# Substitutions in a nanobody against a bacterial DUF6883 domain

The surface considered here lies on a bacterial DUF6883 domain-containing protein. It brings together a stretch near the N terminus, a helix bearing both acidic and nonpolar side chains, and a loop near the C terminus. The binder is a nanobody, numbered sequentially rather than by an antibody scheme. All structures and binding effects below are predicted by computation, not measured in the laboratory.

Target sequence: MILPRSAEAVIDLTKLCDYCLNSEHPRGKHKARVFESSIGMTADHAEELSALILDGIRLGECYAGVEDMYGIRYFVDFTLHFREAAAEIRTAWIVRKSEGFPRLTTCYLK

Starting nanobody: QVQLQESGGGLVQAGGSLRLSCAASGRTSSIYSMGWFRQAPGKEREFVATVRLGGERPVYADFVKGRFTLSRDNAKNMVYLQMNSLKPEDTAVYYCGASRAAAIRLTVRVVDYWGQGTQVTVSS

The two are predicted to dock like this:
Amino acid sequence: MILPRSAEAVIDLTKLCDYCLNSEHPRGKHKARVFESSIGMTADHAEELSALILDGIRLGECYAGVEDMYGIRYFVDFTLHFREAAAEIRTAWIVRKSEGFPRLTTCYLK
Amino acid sequence: QVQLQESGGGLVQAGGSLRLSCAASGRTSSIYSMGWFRQAPGKEREFVATVRLGGERPVYADFVKGRFTLSRDNAKNMVYLQMNSLKPEDTAVYYCGASRAAAIRLTVRVVDYWGQGTQVTVSS
């Protein structure tokens, strides 16, 4: 399936530069280090990663996750191309009942 | 703090054209999406056209139907809306909006900064 309302998906850039790509983050550092070691992507590339994710989720395979009191969660997997490298990325999304559009919660290389 | 200033609104005959401009000033390095929205009296503010920082393709509301073109001068932090083939139903206050979030289609709820608006009136 395709991510519901993928054209309206939103990425807070701080989610990328302060968490997903932040090698000093207490909980995200291992994921961030894989971005650098595998494809050379660091927190300085947060804007570029956001663009690649927003483009990739339009065609990537979407998997519905759990629904809870906040909304419905989804995963979208696709091949991420950066410079001369490629890797499989998982992106995680929430469609909050209060919002109705997908908002990125995390991402990491598989 | 970001300030947005619209210009270019006015009165025009149906079928005519207008070009709107929006200048962003202040801490503009945190802006990743910008665009145009409109609000007719008694109606909700609605999306018209947005562009993502670094994005090559603006996105448009369905009612635009190729009549409007959004362009951006990143060096000057300017966004323009060329409005052609204007119709009376395009009459509204047009707002420039900007966001710190990256989005393909920037929705009203994601906009962080608004301009004061510029009136566009299309007479029959």
């Amino acid at each position: 399936m395709i991510l519901p309302r993928s054209a309206e998906a939103v990425i807070d850039l701080t989610k990328l530069c302060d968490y997903c790509l932040n090698s000093e983050h207490p909980r995200g550092k291992h994921k961030a280090r894989v971005f650098e070691s595998s494809i050379g992507m660091t927190a300085d590339h947060a804007e570029e990663l956001s663009a690649l994710i927003l483009d990739g989720i339009r065609l990537g395979e979407c998997y519905a996750g759990v629904e809870d009191m906040y909304g419905i969660r989804y995963f979208v997997d696709f091949t991420l191309h950066f410079r001369e490298a490629a890797a499989e990325i998982r992106t995680a999304w929430i469609v909050r009942k209060s919002e109705g559009f997908p908002r990125l919660t995390t991402c990491y290389l598989k | 703090q970001v300030q947005l200033q619209e210009s270019g609104g006015g009165l025009v005959q149906a079928g005519g054209s207008l070009r709107l401009s929006c200048a962003a000033s202040g801490r503009t390095s945190s802006i990743y999406s910008m665009g145009w929205f409109r609000q007719a009296p008694g109606k909700e503010r609605e999306f018209v056209a947005t562009v993502r920082l670094g994005g090559e393709r603006p996105v448009y509301a369905d009612f635009v139907k190729g009549r409007f073109t959004l362009s951006r001068d990143n060096a000057k932090n300017m966004v323009y809306l060329q409005m052609n083939s204007l119709k009376p139903e395009d009459t509204a206050v047009y707002y420039c909006g900007a966001s710190r979030a990256a989005a393909i289609r920037l929705t009203v709820r994601v906009v962080d900064y608004w301009g004061q608006g510029t009136q566009v009136t299309v007479s029959s």

The starting nanobody, which has no reliably predicted position on the target, is the first working design. Each new design is built on the working design and replaces it only when predicted to bind better.

## 1. Design A102P

By prediction, A102P is a loss for binding. Proline stiffens the CDR3 backbone and removes an amide hydrogen, but neither version docks convincingly, so contacts cannot explain the result.

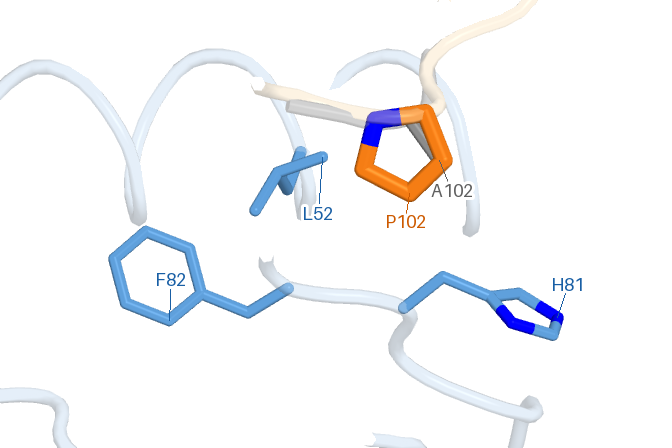
A102P near target L52, H81 and F82, with the old binder laid onto the new pose (old side chain gray, new orange, target residues blue). Each close-up shows one of several predicted models, with close polar atoms joined by dashes; the text counts only contacts that most of the models share.

## 2. Design A101N/A102L

Within the binder, the A101N/A102L change decreases predicted affinity. Two CDR3 alanines give way to an amide and a larger hydrophobic group. Placement remains uncertain, leaving the cause unresolved.

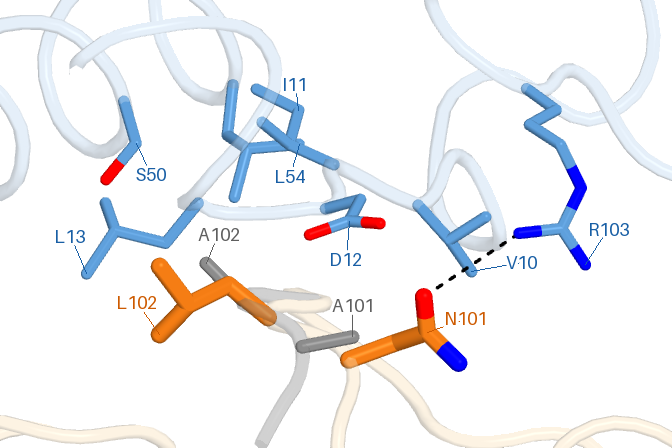
A101N/A102L with target V10, I11, D12, L13, S50 and L54.

## 3. Design G54Y

The G54Y form is predicted to grip the target more tightly. A well-defined complex emerges, with the new CDR2 tyrosine resting against E47, E48 and A51 of the target helix. Glycine has no side chain to offer, so the added surface plausibly helps anchor the loop. This becomes the working design.

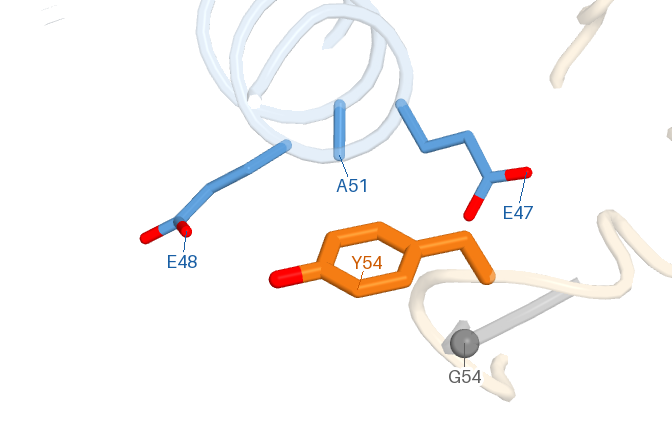
G54Y with target E47, E48 and A51.

## 4. Design A103L/V110K

For the A103L/V110K variant, the modelled interface binds much worse and loses its defined arrangement. In CDR3, A103 had grazed target A9, V10 and L54, while V110 lay against target V10 and F101. Leucine may crowd the first site, or lysine may bring charge into the nonpolar second.

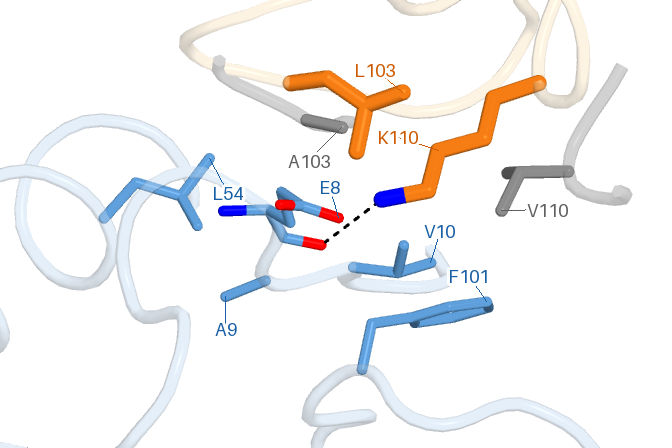
A103L/V110K with target E8, A9, V10, L54 and F101.

## 5. Design Y32E/R105F

Carrying Y32E/R105F, the binder is predicted to be far weaker than the working design, and its placement becomes uncertain. Y32 in CDR1 had covered target L13 and E47, where glutamate could face repulsion. R105 in CDR3 had touched target E8 and formed a main-chain hydrogen bond with target A7. Either substitution could be responsible.

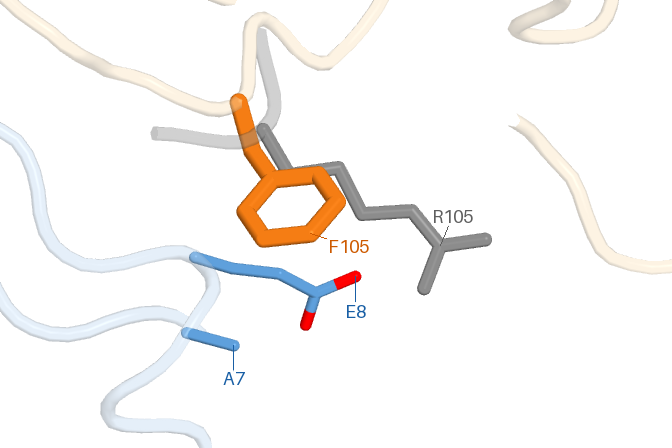
R105F near target A7 and E8, with the variant laid onto the earlier design's pose.

## 6. Design A103L/R109N

In the model, A103L/R109N is a large loss for binding, with no dependable complex. R109 in CDR3 had hydrogen-bonded to the backbone of target S98, which asparagine may be too short to reach. The recurrence of A103L raises suspicion of crowding near target V10 without proving it.

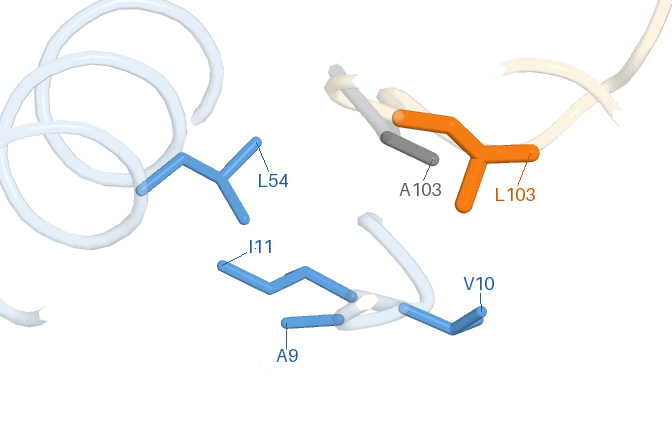
A103L with target A9, V10, I11 and L54.

## 7. Design R52W/A103M

The R52W/A103M change sharply decreases predicted affinity and leaves the docking unresolved. R52 in CDR2 had lain along target A51 and L54 and formed a salt bridge with target D55. Tryptophan cannot supply that charge, and methionine again enlarges binder position 103.

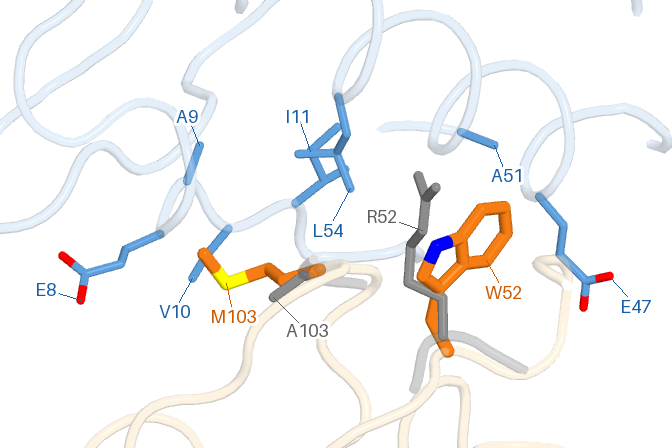
R52W/A103M near target A9, V10, A51 and L54, with the variant laid onto the earlier design's pose.

## 8. Design R52Q

The R52Q form is expected to hold the target less tightly, and it has no settled position. Glutamine is polar but shorter and neutral. This single substitution suggests that arginine's charge and reach toward target D55 matter, consistent with the tryptophan result.

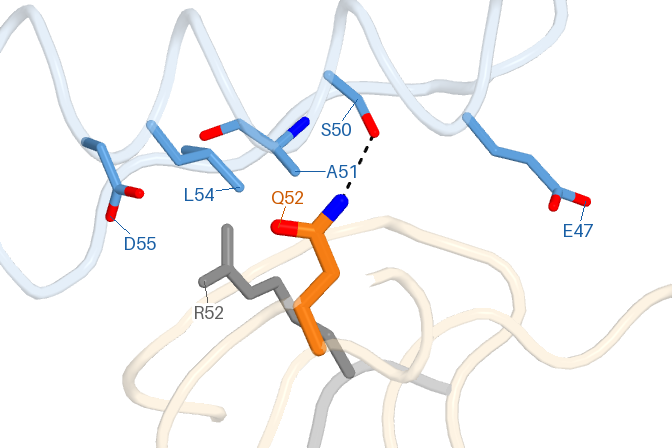
R52Q with target A51, L54 and D55.

## 9. Design R105N/R109H

For R105N/R109H, the interface is computed to bind much worse, and no trustworthy complex forms. The arginines had engaged target A7 and E8 on one side and S98 on the other. Shorter replacements may miss these sites, although their separate effects are unknown.

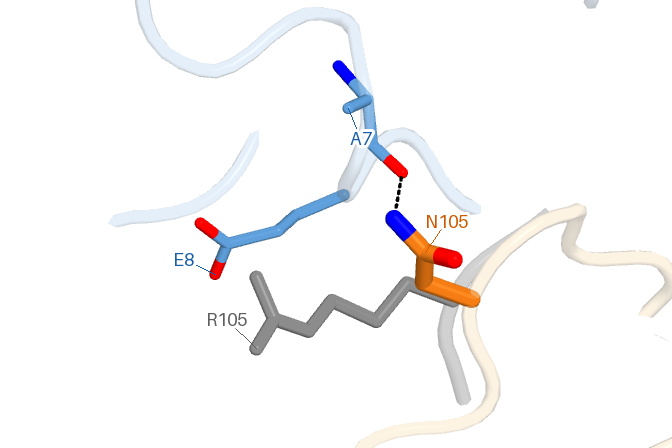
R105N with target A7 and E8.

## 10. Design A101R

With A101R, the binder is probably far weaker than the working design, and the model no longer places it securely. The alanine had lightly touched target V10, I11 and D12. Despite the nearby aspartate, a long, charged side chain appears to fit poorly here.

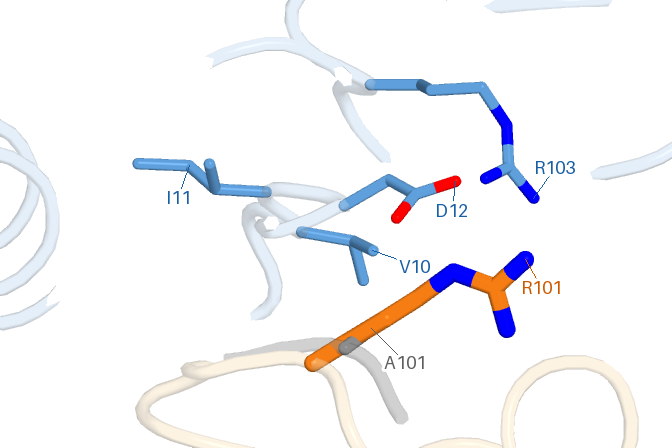
A101R with target V10, I11, D12 and R103.

## 11. Design Y32L/R100V

As predicted, Y32L/R100V amounts to a loss for binding and leaves the binder's orientation in doubt. Y32 had spanned target L13 and E47, while R100 in CDR3 only brushed that leucine. Both replacements are hydrophobic but smaller, and may cover this patch less well.

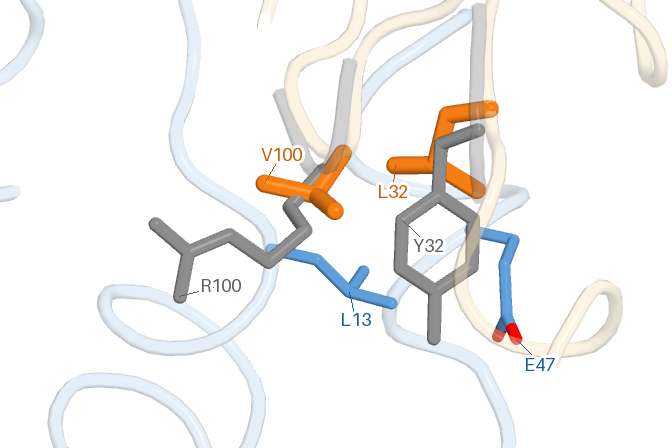
Y32L/R100V with target L13 and E47.

## 12. Design T28I/Y54I

The T28I/Y54I change leaves predicted affinity essentially unaltered and is not retained. Position 28 in CDR1 has no lasting target contact in either form. I54 keeps the tyrosine's contact with target E47 but not with E48 or A51. Unless T28I compensates, a substantial side chain may suffice here without an aromatic ring.

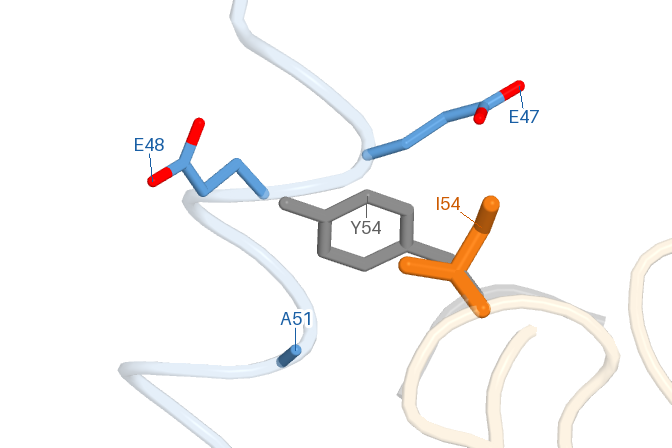
Y54I with target E47, E48 and A51.

## 13. Design A102G

The A102G form grips less tightly in the prediction, and its docking becomes unreliable. A102 had made a main-chain hydrogen bond with target I11. Glycine can form the same bond, but its flexibility may make the required loop shape harder to hold.

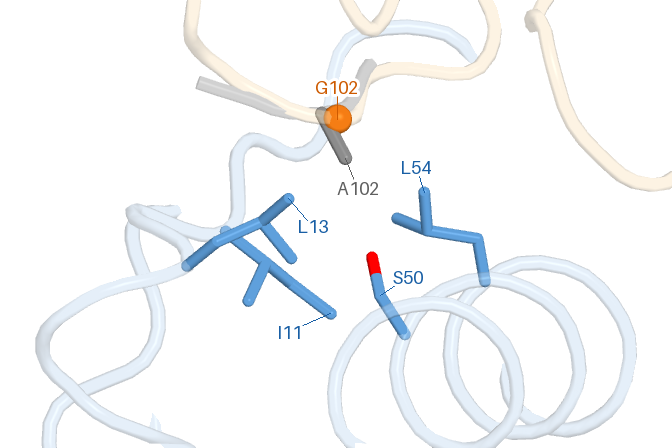
A102G with target I11, L13, S50 and L54.

## 14. Design A101V/I104Y

For the A101V/I104Y variant, the interface is predicted to bind better. V101 sits against target V10, which alanine had only skimmed. Y104 trades isoleucine's contact with target L54 for target A7 and R58, while the binder's R105 shifts its packing from target E8 to A7. A compact nonpolar group suits the valine patch, and a ring can lie along arginine, so either may contribute. Both enter the working design.

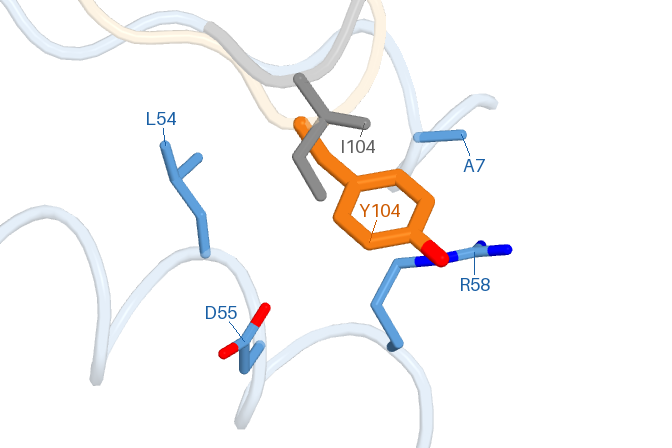
I104Y with target A7, L54, D55 and R58.

## 15. Design R109Q

Carrying R109Q, the binder is predicted to be stronger than the working design. Arginine had hydrogen-bonded to the backbone of target S98 and E99 and leaned on E99. Glutamine keeps the E99 bond and settles against target F101. Charge thus seems dispensable, and glutamine may offer a length that asparagine and histidine lack, although both were tried only in pairs. R109Q is carried forward.

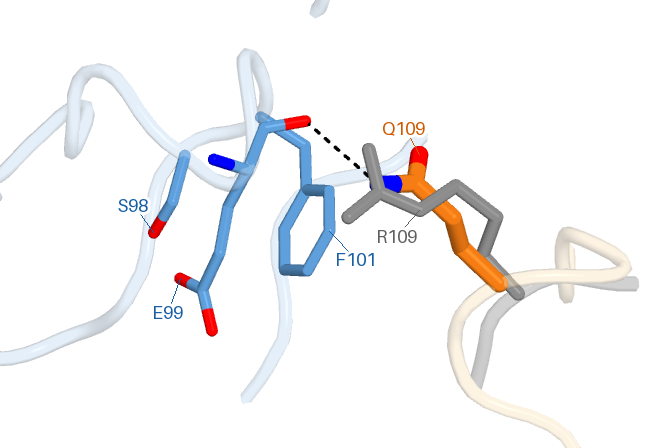
R109Q with target S98, E99 and F101.

## 16. Design E56R

On the computed evidence, E56R makes little difference to binding and is set aside. Neither side chain at this CDR2 position engages the target persistently, and the binder's Y54 loses a hydrogen bond to target E48. Reversing the charge near the acidic helix is apparently insufficient alone.

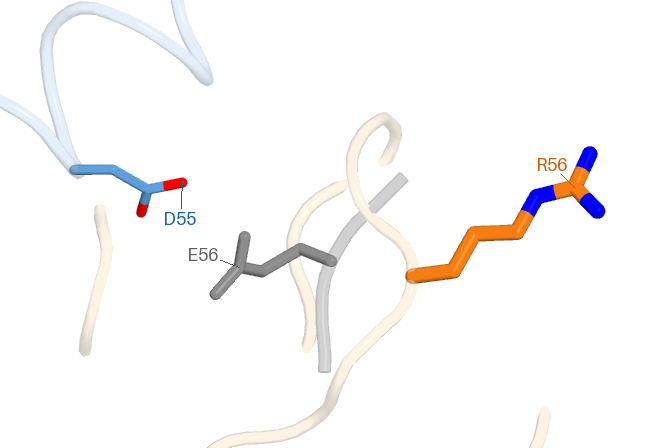
E56R with target D55.

## 17. Design A102P/V110T

The A102P/V110T change greatly decreases predicted affinity. P102 keeps the main-chain bond with target I11 and adds contact with target L13 and S50, whereas T110 retains target F101 but loses V10. The added contacts evidently do not compensate. Proline may strain the loop, echoing design 1, or threonine's hydroxyl may suit the nonpolar patch poorly.

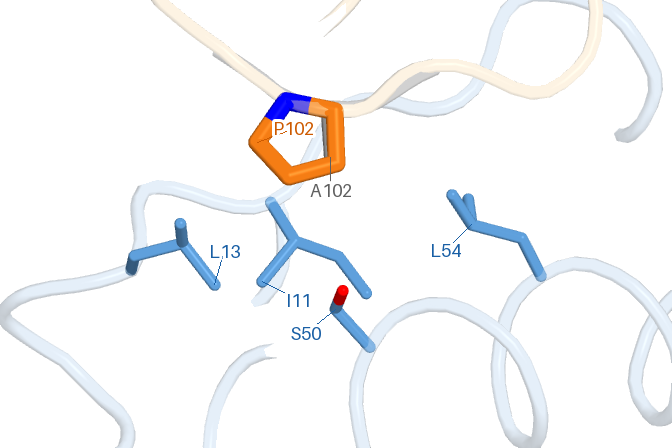
A102P with target I11, L13, S50 and L54.

## 18. Design Y32W/A103Y

The Y32W/A103Y form is predicted to grip far less tightly, with no well-defined complex. Tryptophan enlarges the ring over target L13 and E47, and tyrosine replaces the alanine beside target A9, V10 and L54. Every enlargement of binder position 103 has accompanied a large loss, suggesting limited room, but none was tested alone.

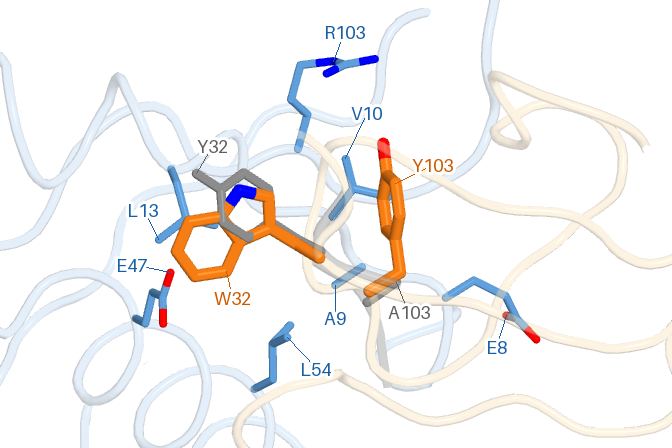
Y32W/A103Y near target A9, V10, L13, E47 and L54, with the variant laid onto the earlier design's pose.

## 19. Design E56R/R57P

For E56R/R57P, the modelled interface binds better. Position 56, previously unengaged, now lies against target A51 and forms a salt bridge with target D55, while P57 makes no lasting contact. The binder's L53 gains target E47 as Y54 releases it, and R52 leaves target A51. Because E56R alone changed little, proline may shape CDR2 so that the arginine reaches its partner, though R57P was never tried separately. Both are kept.

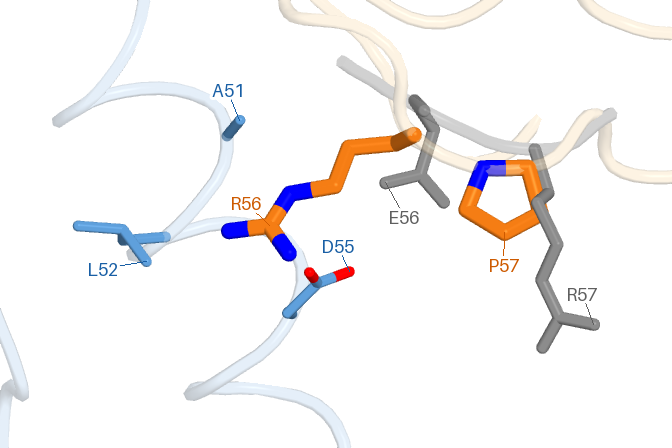
E56R/R57P with target A51, L52 and D55.

## The resulting design and what the target favors

The best design overall combines G54Y, E56R, R57P, A101V, I104Y and R109Q. It is predicted to bind far better than the start, through a confidently modelled interface.

Final nanobody: QVQLQESGGGLVQAGGSLRLSCAASGRTSSIYSMGWFRQAPGKEREFVATVRLYGRPPVYADFVKGRFTLSRDNAKNMVYLQMNSLKPEDTAVYYCGASRVAAYRLTVQVVDYWGQGTQVTVSS

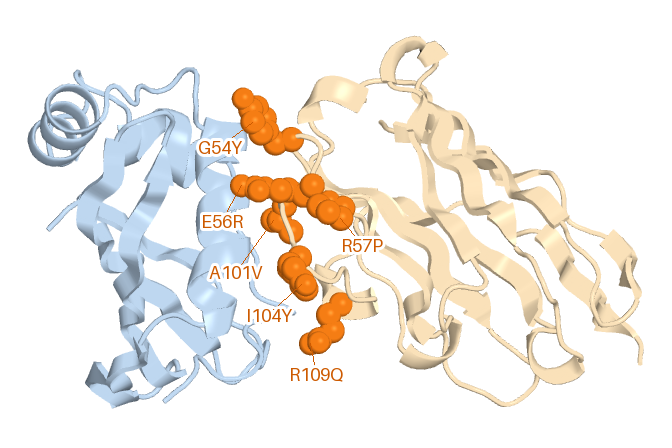
The final complex, with the target pale blue, the binder pale orange and side chains that differ from the start as orange spheres.

Along the target helix, the predictions favor arginines at binder positions 52 and 56, both paired with target D55, with proline following at 57. Position 54 benefits from a substantial side chain: tyrosine hydrogen-bonds to target E48, although isoleucine appears tolerable. The binder's L53 covers target E47, and Y32 covers target L13.

In CDR3, the predictions favor main-chain bonds from A102 and R105 to target I11 and A7, supported by compact nonpolar side chains. Valines at 101 and 110 flank target V10, and alanine remains preferred at 102 and 103. Y104 lies against target A7 and R58, T107 against target E8, and Q109 joins the backbone of target E99 while touching target F101.

The clearest substitutions to avoid, each predicted to weaken binding alone, are glutamine at 52, arginine at 101, and glycine or proline at 102. Bulk at 103, polar residues at 110 and replacement of Y32 or R105 also look unfavorable, though that evidence comes only from paired substitutions.